# Editing an antibody Fv against a PRC-barrel domain containing protein

The target is a PRC-barrel domain containing protein: MTQNVTEDDEGKPIKHGNDKVGRVIDVEHGTAYVDPDPGITETVMSKLGWADRDEDTYPLQEASIETITDDEIRLSE

The starting Fv, numbered sequentially along each chain: VH: EVQLVESGGGLVKPGGSLRLSCAASGFTFSDYFMHWVRQAPGKGLEWVSSISAYGKLTYYADSVKGRFTISRDNSGNSLFLQMNSLRVEDTAVYYCARIYIDRYNGRTVRIIDNWGQGTLVTVSS VL: QSVLTQTPSASGTPGQRVTISCSGSRSNIGISRPYWFQQFPGAAPQLLIYRNDYRASGVPARFSGSKSDTSASLAISGLRSEDEAHYYCAARHRGSDKMVFGGGTKVTVL

Structure prediction before any mutation:
């Protein structure tokens, strides 16, 4: 079940497995905008639909979210 | 029209404190990241600090970390910089600046698009 | 001092093309799109170029930006006397939202 992102999720790390791949920088109209970590892989970027590596922030699609916890957002496999 | 007005600058002795304010108008303040950027007399621009729209993320230049605290009051449309343990090297005009997020053509980017006129802080014996 | 290295000055006569360079690293220009700011004496900086080559609202087409690897360039074609100002490049670091600025380039119109 997809979860709605809210302003309370600002600042949360984005996890793929055990790896932090980015952080929520902004939330607008239920969409998280992510600043990817410098070490994010091309595989993860492609999975998230983030084609241009030098953009400042990227929208996180609801379909990419497995779980939103108090401490983090976990990506689906 | 977007306006950012800094205040609170002045003359202070080394080791002293000042609190800068930036009054925002003409936009929904709570939607935007904000920066403090400073410029020493005759010198270039130096980023000082940033704060996220809801204040959950703060960032500091190494030169001010531990001495300066950025904060915001979204209901009062105001940005603040608490400056403690001031040094002569902190002498500068301090600008607040807004980050606009451009979301056209499936892309997002953050842009420093508006600056205030600055407030002068002079740290001198 | 400045993390980004700019040529300290550039000059030209009206109508000429002036180019300003800005050298950075993989942690800033190499992974993000640089900005350019124009600052007239006694005034706050103003956004000129963002996303490497997009002009801010109201900026004439004679201003153009480019990026190659870890370096950025600002070009002013058809130089005019009102272009006399300081120009600063800037970039952000990925993953921390820290900003870095160049030391500035003073453009003089002869």
């Amino acid at each position: 079940m997809t979860q709605n992102v809210t302003e309370d999720d600002e600042g949360k790390p984005i996890k793929h497995g055990n790896d932090k791949v980015g952080r929520v920088i902004d939330v607008e109209h239920g969409t998280a905008y992510v600043d990817p970590d410098p070490g994010i892989t091309e595989t993860v970027m492609s999975k998230l639909g983030w084609a241009d590596r030098d953009e400042d922030t990227y929208p996180l699609q609801e379909a990419s979210i497995e779980t939103i916890t108090d401490d983090e957002i976990r990506l689906s496999e | 029209e977007v306006q950012l007005v800094e205040s609170g600058g002045g003359l202070v002795k080394p080791g002293g404190s000042l609190r800068l304010s930036c009054a925002a108008s003409g936009f929904t303040f709570s939607d935007y990241f904000m920066h403090w950027v400073r410029q020493a007399p005759g010198k270039g621009l130096e980023w000082v600090s940033s704060i996220s729209a809801y204040g959950k993320l703060t960032y500091y230049a190494d030169s001010v970390k531990g001495r300066f605290t950025i904060s915001r009051d979204n209901s009062g449309n105001s940005l603040f910089l608490q400056m403690n343990s001031l040094r002569v090297e902190d002498t500068a005009v301090y600008y607040c600046a807004r980050i606009y997020i451009d979301r056209y053509n499936g892309r997002t980017v953050r842009i420093i698009d508006n600056w205030g006129q600055g407030t002068l802080v002079t740290v001198s014996s | 001092q400045s993390v980004l290295t700019q040529t300290p000055s550039a000059s030209g006569t009206p109508g000429q093309r002036v180019t300003i360079s800005c050298s950075g690293s993989r942690s800033n220009i190499g992974i993000s799109r640089p900005y350019w700011f124009q600052q007239f004496p006694g005034a706050a900086p103003q956004l000129l170029i963002y996303r490497n080559d997009y002009r801010a609202s109201g900026v004439p087409a004679r201003f153009s930006g480019s990026k190659s690897d870890t370096s950025a360039s600002l070009a002013i074609s058809g130089l005019r006397s009102e272009d006399e100002a300081h120009y600063y490049c800037a970039a952000r670091h990925r993953g921390s939202d820290k900003m870095v600025f160049g030391g500035g380039t003073k453009v003089t119109v002869l």

Nothing here is measured in a laboratory: every structure and every effect is a computed prediction.

## Mutant 1: tryptophan in place of heavy Arg103, glutamine in place of light Arg92, alanine in place of light Ser96

Heavy Arg103 forms salt bridges with target Asp26 and Glu28 and contacts target Tyr33. Light Arg92 pairs with target Asp35 and Asp56, while light Ser96 grazes that Asp35. Swapped into the starting design, our first incumbent, these edits are predicted to impair binding severely. No reliable pose emerges. Removing positive charges from an acidic surface is a plausible cause.

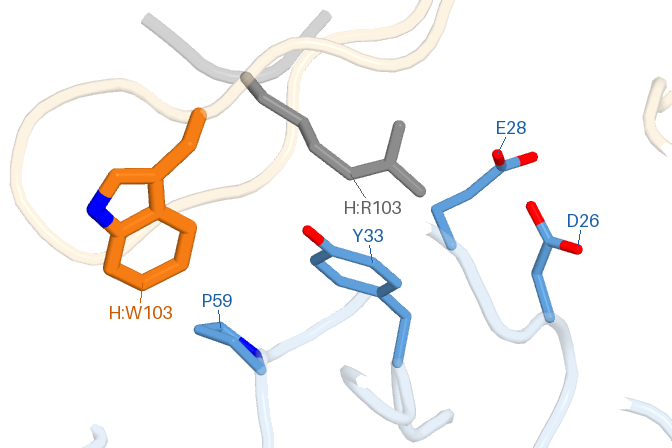
Tryptophan (orange) in place of heavy Arg103 (gray), with target Asp26, Glu28 and Tyr33 (blue). Here and below, any dashes link polar atoms that lie close in one sampled model; a bond that most other predictions lack is treated as absent in the text.

## Mutant 2: tyrosine in place of heavy Gly55, glutamine in place of heavy Tyr59

The backbone of heavy Gly55 hydrogen-bonds to target Glu10, and heavy Tyr59 brushes target Ile25. The predicted interaction suffers greatly, and the mutant cannot be placed with confidence. Glycine permits turns that other residues resist, so tyrosine may distort this loop, although either edit could be responsible.

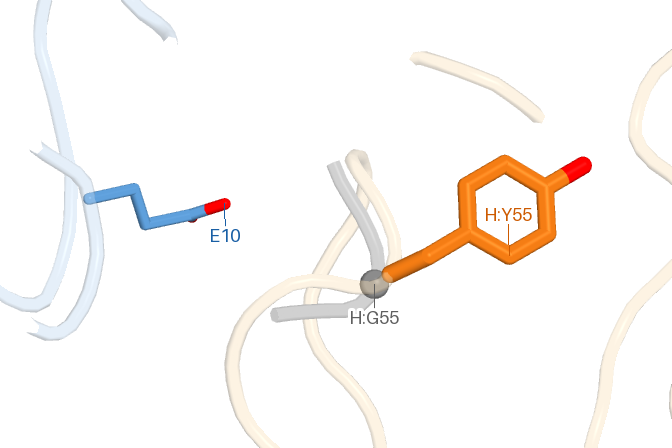
Tyrosine in place of heavy Gly55, with target Glu10.

## Mutant 3: isoleucine in place of heavy Arg103

Heavy Arg103, partner to target Asp26, Glu28 and Tyr33, now changes alone. Following this edit, the complex is predicted to be less stable, and its geometry is uncertain. Isoleucine lacks arginine's reach and charge, which probably suit the two carboxylates. The starting design remains the incumbent.

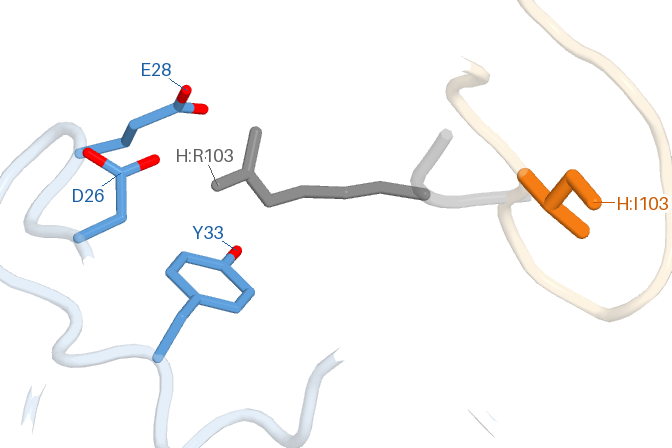
Isoleucine in place of heavy Arg103, with target Asp26, Glu28 and Tyr33.

## Mutant 4: leucine in place of heavy Ile101, alanine in place of heavy Thr108

Heavy Ile101 rests against target Asp26. Heavy Thr108 lies against target Tyr33 and Thr57, hydrogen-bonding to the latter. The pair of edits is predicted to favor complex formation, and this mutant becomes the incumbent.

Both new residues contact target Tyr33 and Thr57, and the alanine bonds backbone to backbone with that threonine. Heavy Arg110 gains a salt bridge to target Asp56, though heavy Arg103 loses its bridge to target Asp26. The loop may fit more snugly, but neither edit can be credited alone.

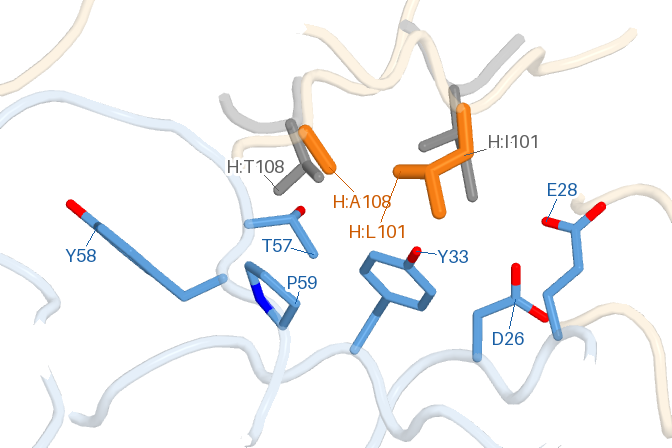
Alanine in place of heavy Thr108 and leucine in place of heavy Ile101, with target Asp26, Tyr33 and Thr57.

## Mutant 5: lysine in place of heavy Ala53

Heavy Ala53 only skims target Glu10 and Asp26. Predicted binding moves neither up nor down appreciably, so the incumbent stays. The lysine and heavy Arg103 both gain salt bridges to target Asp26, but heavy Ser52 and Lys56 lose some contact with target Glu10. The gains and losses may cancel.

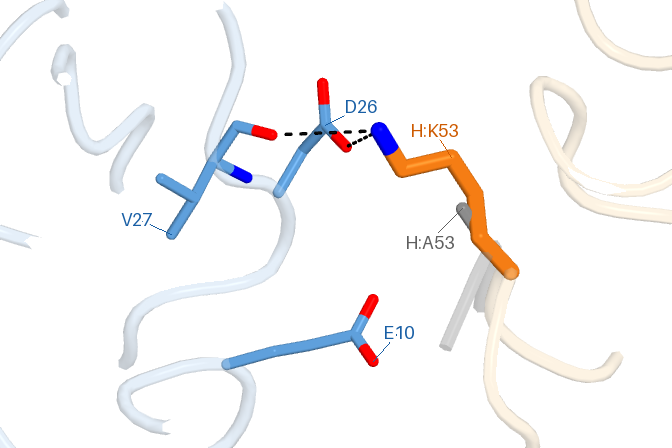
Lysine in place of heavy Ala53, with target Glu10 and Asp26.

## Mutant 6: methionine in place of heavy Phe33, isoleucine in place of heavy Leu101, lysine in place of heavy Arg110

Heavy Phe33 grazes target Ile25, heavy Leu101 meets target Tyr33 and Thr57, and heavy Arg110 engages target Ile25, Asp56 and Thr57. This mutant is expected to bind more loosely than the incumbent and is dropped.

Methionine finds no lasting contact, and isoleucine returns to target Asp26. Lysine keeps target Ile25 and pairs with target Asp35. Lost contacts around target Asp56 and Thr57 may explain the decline.

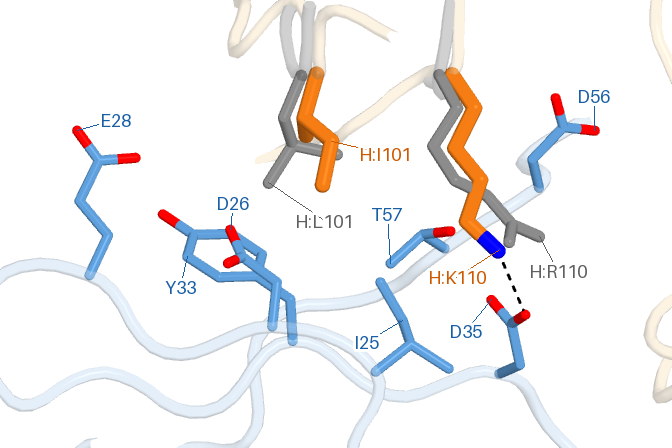
Lysine in place of heavy Arg110 and isoleucine in place of heavy Leu101, with target Asp26, Asp35, Asp56 and Thr57.

## Mutant 7: isoleucine in place of heavy Phe33, asparagine in place of heavy Arg103

Heavy Phe33 just reaches target Ile25, while heavy Arg103 pairs with target Glu28 and leans on target Tyr33. Introduced into the incumbent, the edits are predicted to impair binding greatly, leaving no dependable pose. Losing the arginine is again a likely contributor.

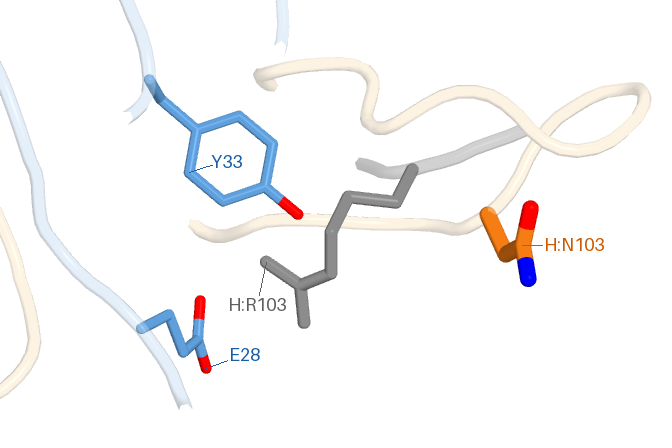
Asparagine in place of heavy Arg103, overlaid on the earlier design's pose, with target Glu28 and Tyr33.

## Mutant 8: tyrosine in place of heavy Phe33

This edit adds a hydroxyl to a ring that scarcely meets target Ile25. The modelled interaction suffers, and no trustworthy pose is found. So slight an original contact does not explain the loss.

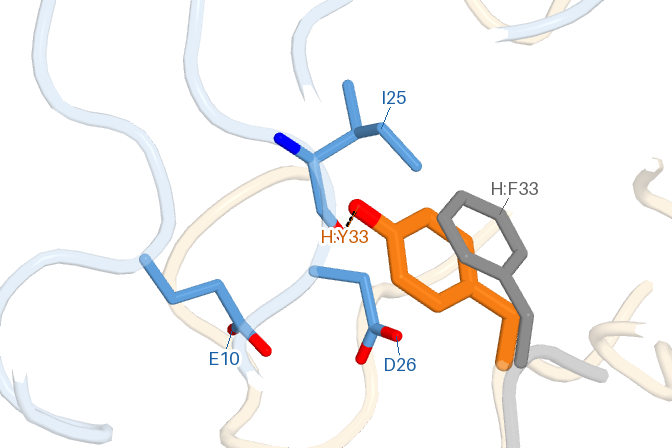
Tyrosine in place of heavy Phe33, with target Glu10, Ile25 and Asp26.

## Mutant 9: glutamine in place of heavy Arg107, asparagine in place of light Tyr35

Heavy Arg107 forms a salt bridge with target Glu55, and light Tyr35 brushes target Asp56. Following these edits, the complex is predicted to be about equally stable, and the incumbent stands. Glutamine lies against target Glu55 and Tyr58, while asparagine has no consistent partner. The lost salt bridge appears dispensable.

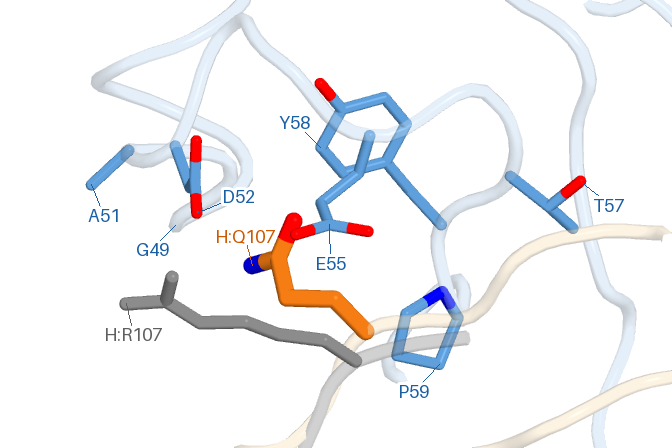
Glutamine in place of heavy Arg107, with target Glu55 and Tyr58.

## Mutant 10: arginine in place of heavy Tyr104, glycine in place of heavy Arg107, glutamate in place of light Ser96

Of the old residues, only heavy Arg107 holds a steady contact, with target Glu55. Together the edits are expected to favor complex formation, and all three pass into a new incumbent.

The new arginine has no regular target partner, the glutamate grazes target Asp35, and the glycine skims target Glu55 and Thr57 through Pro59. Next door, however, the backbone of heavy Ala108 gains hydrogen bonds to target Glu55 and Asp56. Glycine may let the loop settle closer, although its contribution is not isolated.

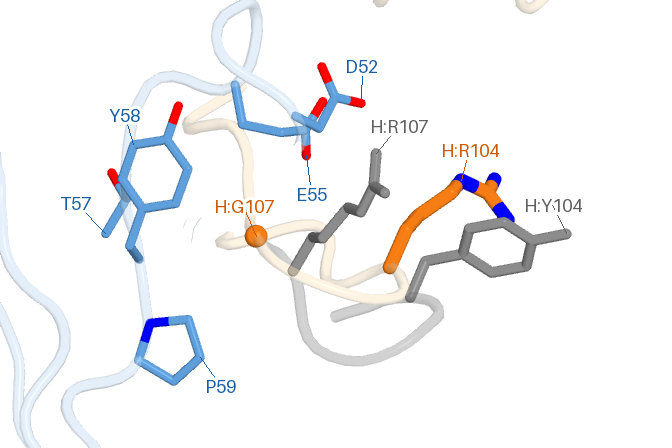
Glycine in place of heavy Arg107 and arginine in place of heavy Tyr104, with target Glu55, Thr57 and Tyr58.

## Mutant 11: proline in place of heavy Ala108

Heavy Ala108 hydrogen-bonds through its backbone to target Glu55, Asp56 and Thr57. The direction of predicted binding is downward, so alanine stays. Proline contacts target Tyr33 but remains hydrogen-bonded only to target Thr57. Its ring removes the amide hydrogen and constrains the backbone, which probably disrupts the pairing.

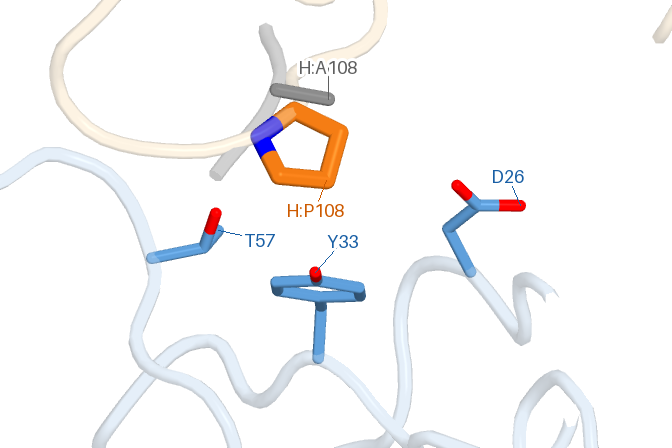
Proline in place of heavy Ala108, with target Tyr33 and Thr57 and the old binder overlaid on the new pose.

## Mutant 12: asparagine in place of heavy Phe33, alanine in place of heavy Gly107, lysine in place of heavy Arg110

Heavy Phe33 and Gly107 make glancing contacts, near target Ile25 and Glu55 respectively. Heavy Arg110 bridges target Asp35 and Asp56 and also meets target Ile25 and Thr57. This mutant is expected to bind on par with the incumbent and is not adopted.

Asparagine hydrogen-bonds to the backbone of target Ile25, and alanine rests against target Glu55 and Tyr58. Lysine pairs with target Asp35 and, unlike in mutant 6, keeps its backbone bond to target Asp56, which may be why it is tolerated here.

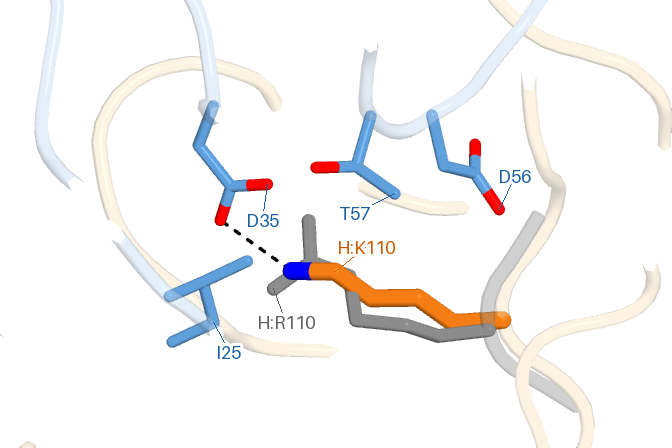
Lysine in place of heavy Arg110, with target Ile25, Asp35, Asp56 and Thr57.

## Mutant 13: tyrosine in place of light Arg94

Light Arg94 runs along target Pro36, Asp37 and Pro38 and hydrogen-bonds to the backbone of target Arg53 and Glu55. Swapped into the incumbent, tyrosine leaves predicted binding essentially unaltered and is not kept. It sits against target Pro38 and bonds to that residue's backbone, perhaps making up for the contacts lost.

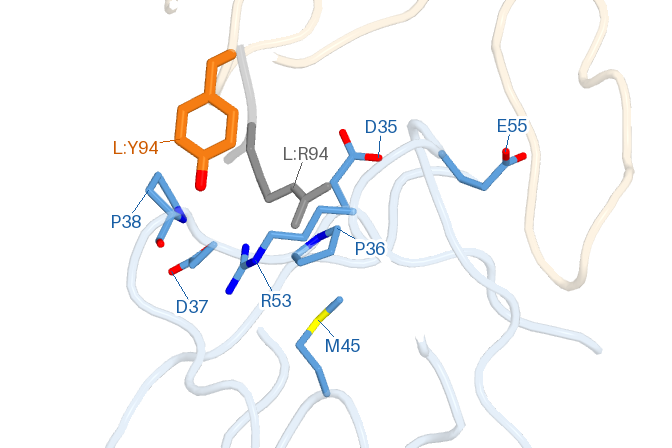
Tyrosine in place of light Arg94, with target Pro36, Pro38, Arg53 and Glu55.

## Mutant 14: asparagine in place of heavy Tyr54, tyrosine in place of heavy Leu57, asparagine in place of heavy Leu101

Heavy Tyr54 covers target Glu7 and Glu10; heavy Leu57 fits against target Gly11, Arg23 and Ile25; heavy Leu101 meets target Tyr33 and Thr57. The computed interaction suffers badly, with no credible pose to inspect. Disturbing several packing sites at once probably spoils the fit, but the blame cannot be apportioned.

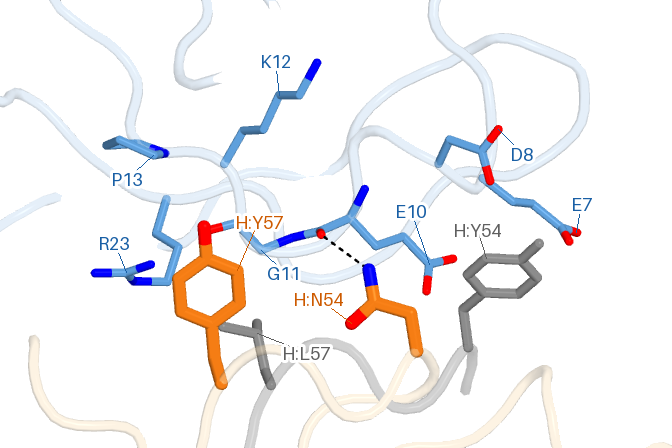
Tyrosine in place of heavy Leu57 and asparagine in place of heavy Tyr54, with target Glu7, Glu10, Gly11 and Arg23.

## Mutant 15: asparagine in place of heavy Tyr54, histidine in place of light Ile31

Heavy Tyr54 lies over target Glu7 and Glu10, while light Ile31 brushes target Arg53 and Asp54. Following these edits, the complex is predicted to be less stable, and both are discarded.

Histidine remains peripheral. Asparagine hydrogen-bonds to target Glu10 and the backbone of target Glu7, but heavy Gly55 and Lys56 lose their backbone bonds to that Glu10. The aromatic ring may help organize this loop, though the histidine could also matter.

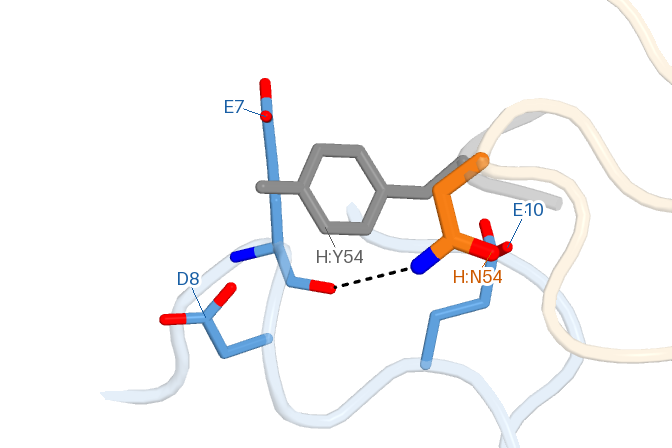
Asparagine in place of heavy Tyr54, with target Glu7, Asp8 and Glu10.

## Mutant 16: glutamine in place of heavy Ile99

Heavy Ile99 has no persistent contact with the target. The edit is predicted to favor complex formation and is carried forward. Glutamine has no such contact either. Elsewhere, light Arg33 shifts its salt bridge from target Asp52 to Asp54, and light Arg94 loses hydrogen bonds to the target backbone. These contacts do not explain the gain, which may reflect an indirect effect on loop shape.

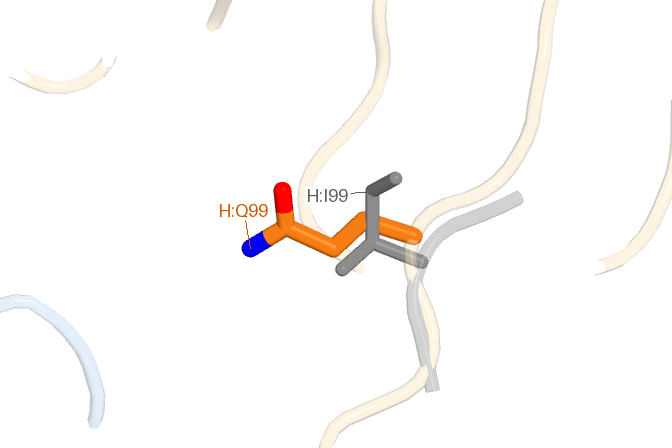
Glutamine in place of heavy Ile99, with no target residue near enough to draw.

## The resulting design

Mutant 16 is the best overall, carrying heavy Gln99, Leu101, Arg104, Gly107 and Ala108 with light Glu96. It is predicted to bind far better than the starting design, though confidence in its modelled interface is moderate.

Its sequence: VH: EVQLVESGGGLVKPGGSLRLSCAASGFTFSDYFMHWVRQAPGKGLEWVSSISAYGKLTYYADSVKGRFTISRDNSGNSLFLQMNSLRVEDTAVYYCARQYLDRRNGGAVRIIDNWGQGTLVTVSS VL: QSVLTQTPSASGTPGQRVTISCSGSRSNIGISRPYWFQQFPGAAPQLLIYRNDYRASGVPARFSGSKSDTSASLAISGLRSEDEAHYYCAARHRGEDKMVFGGGTKVTVL

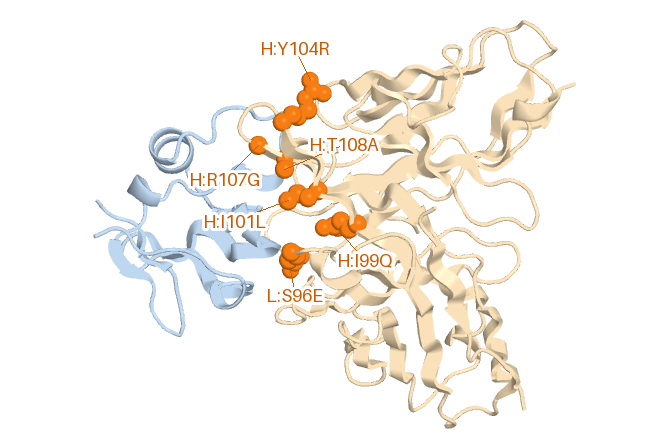
The whole final complex, with the target pale blue, the binder pale orange and side chains that differ from the start as orange spheres.

## What this target wants from a binder

The predictions favor well-placed positive charge against this acidic surface. The clearest case is heavy Arg103 at target Glu28. Heavy Arg110 and light Arg92 converge on target Asp56, while light Arg33 and Arg51 meet target Asp54 and Glu55. An extra salt bridge need not help, as lysine at heavy position 53 shows.

In heavy CDR3, they favor leucine at 101 with small residues at 107 and 108, a combination that appears to let the backbone pair with target Glu55 through Thr57. Glutamine is preferred to isoleucine at heavy position 99. In heavy CDR2, the favored arrangement keeps Ser52, Tyr54, Gly55 and Lys56 around target Glu10, with nonpolar heavy Leu57 against target Ile25.

The predictions argue against removing the charge of heavy Arg103, against proline at heavy position 108 and against tyrosine at heavy position 33. More tentatively, because those edits come only in combinations, they discourage adding bulk at heavy Gly55 or removing the ring of heavy Tyr54.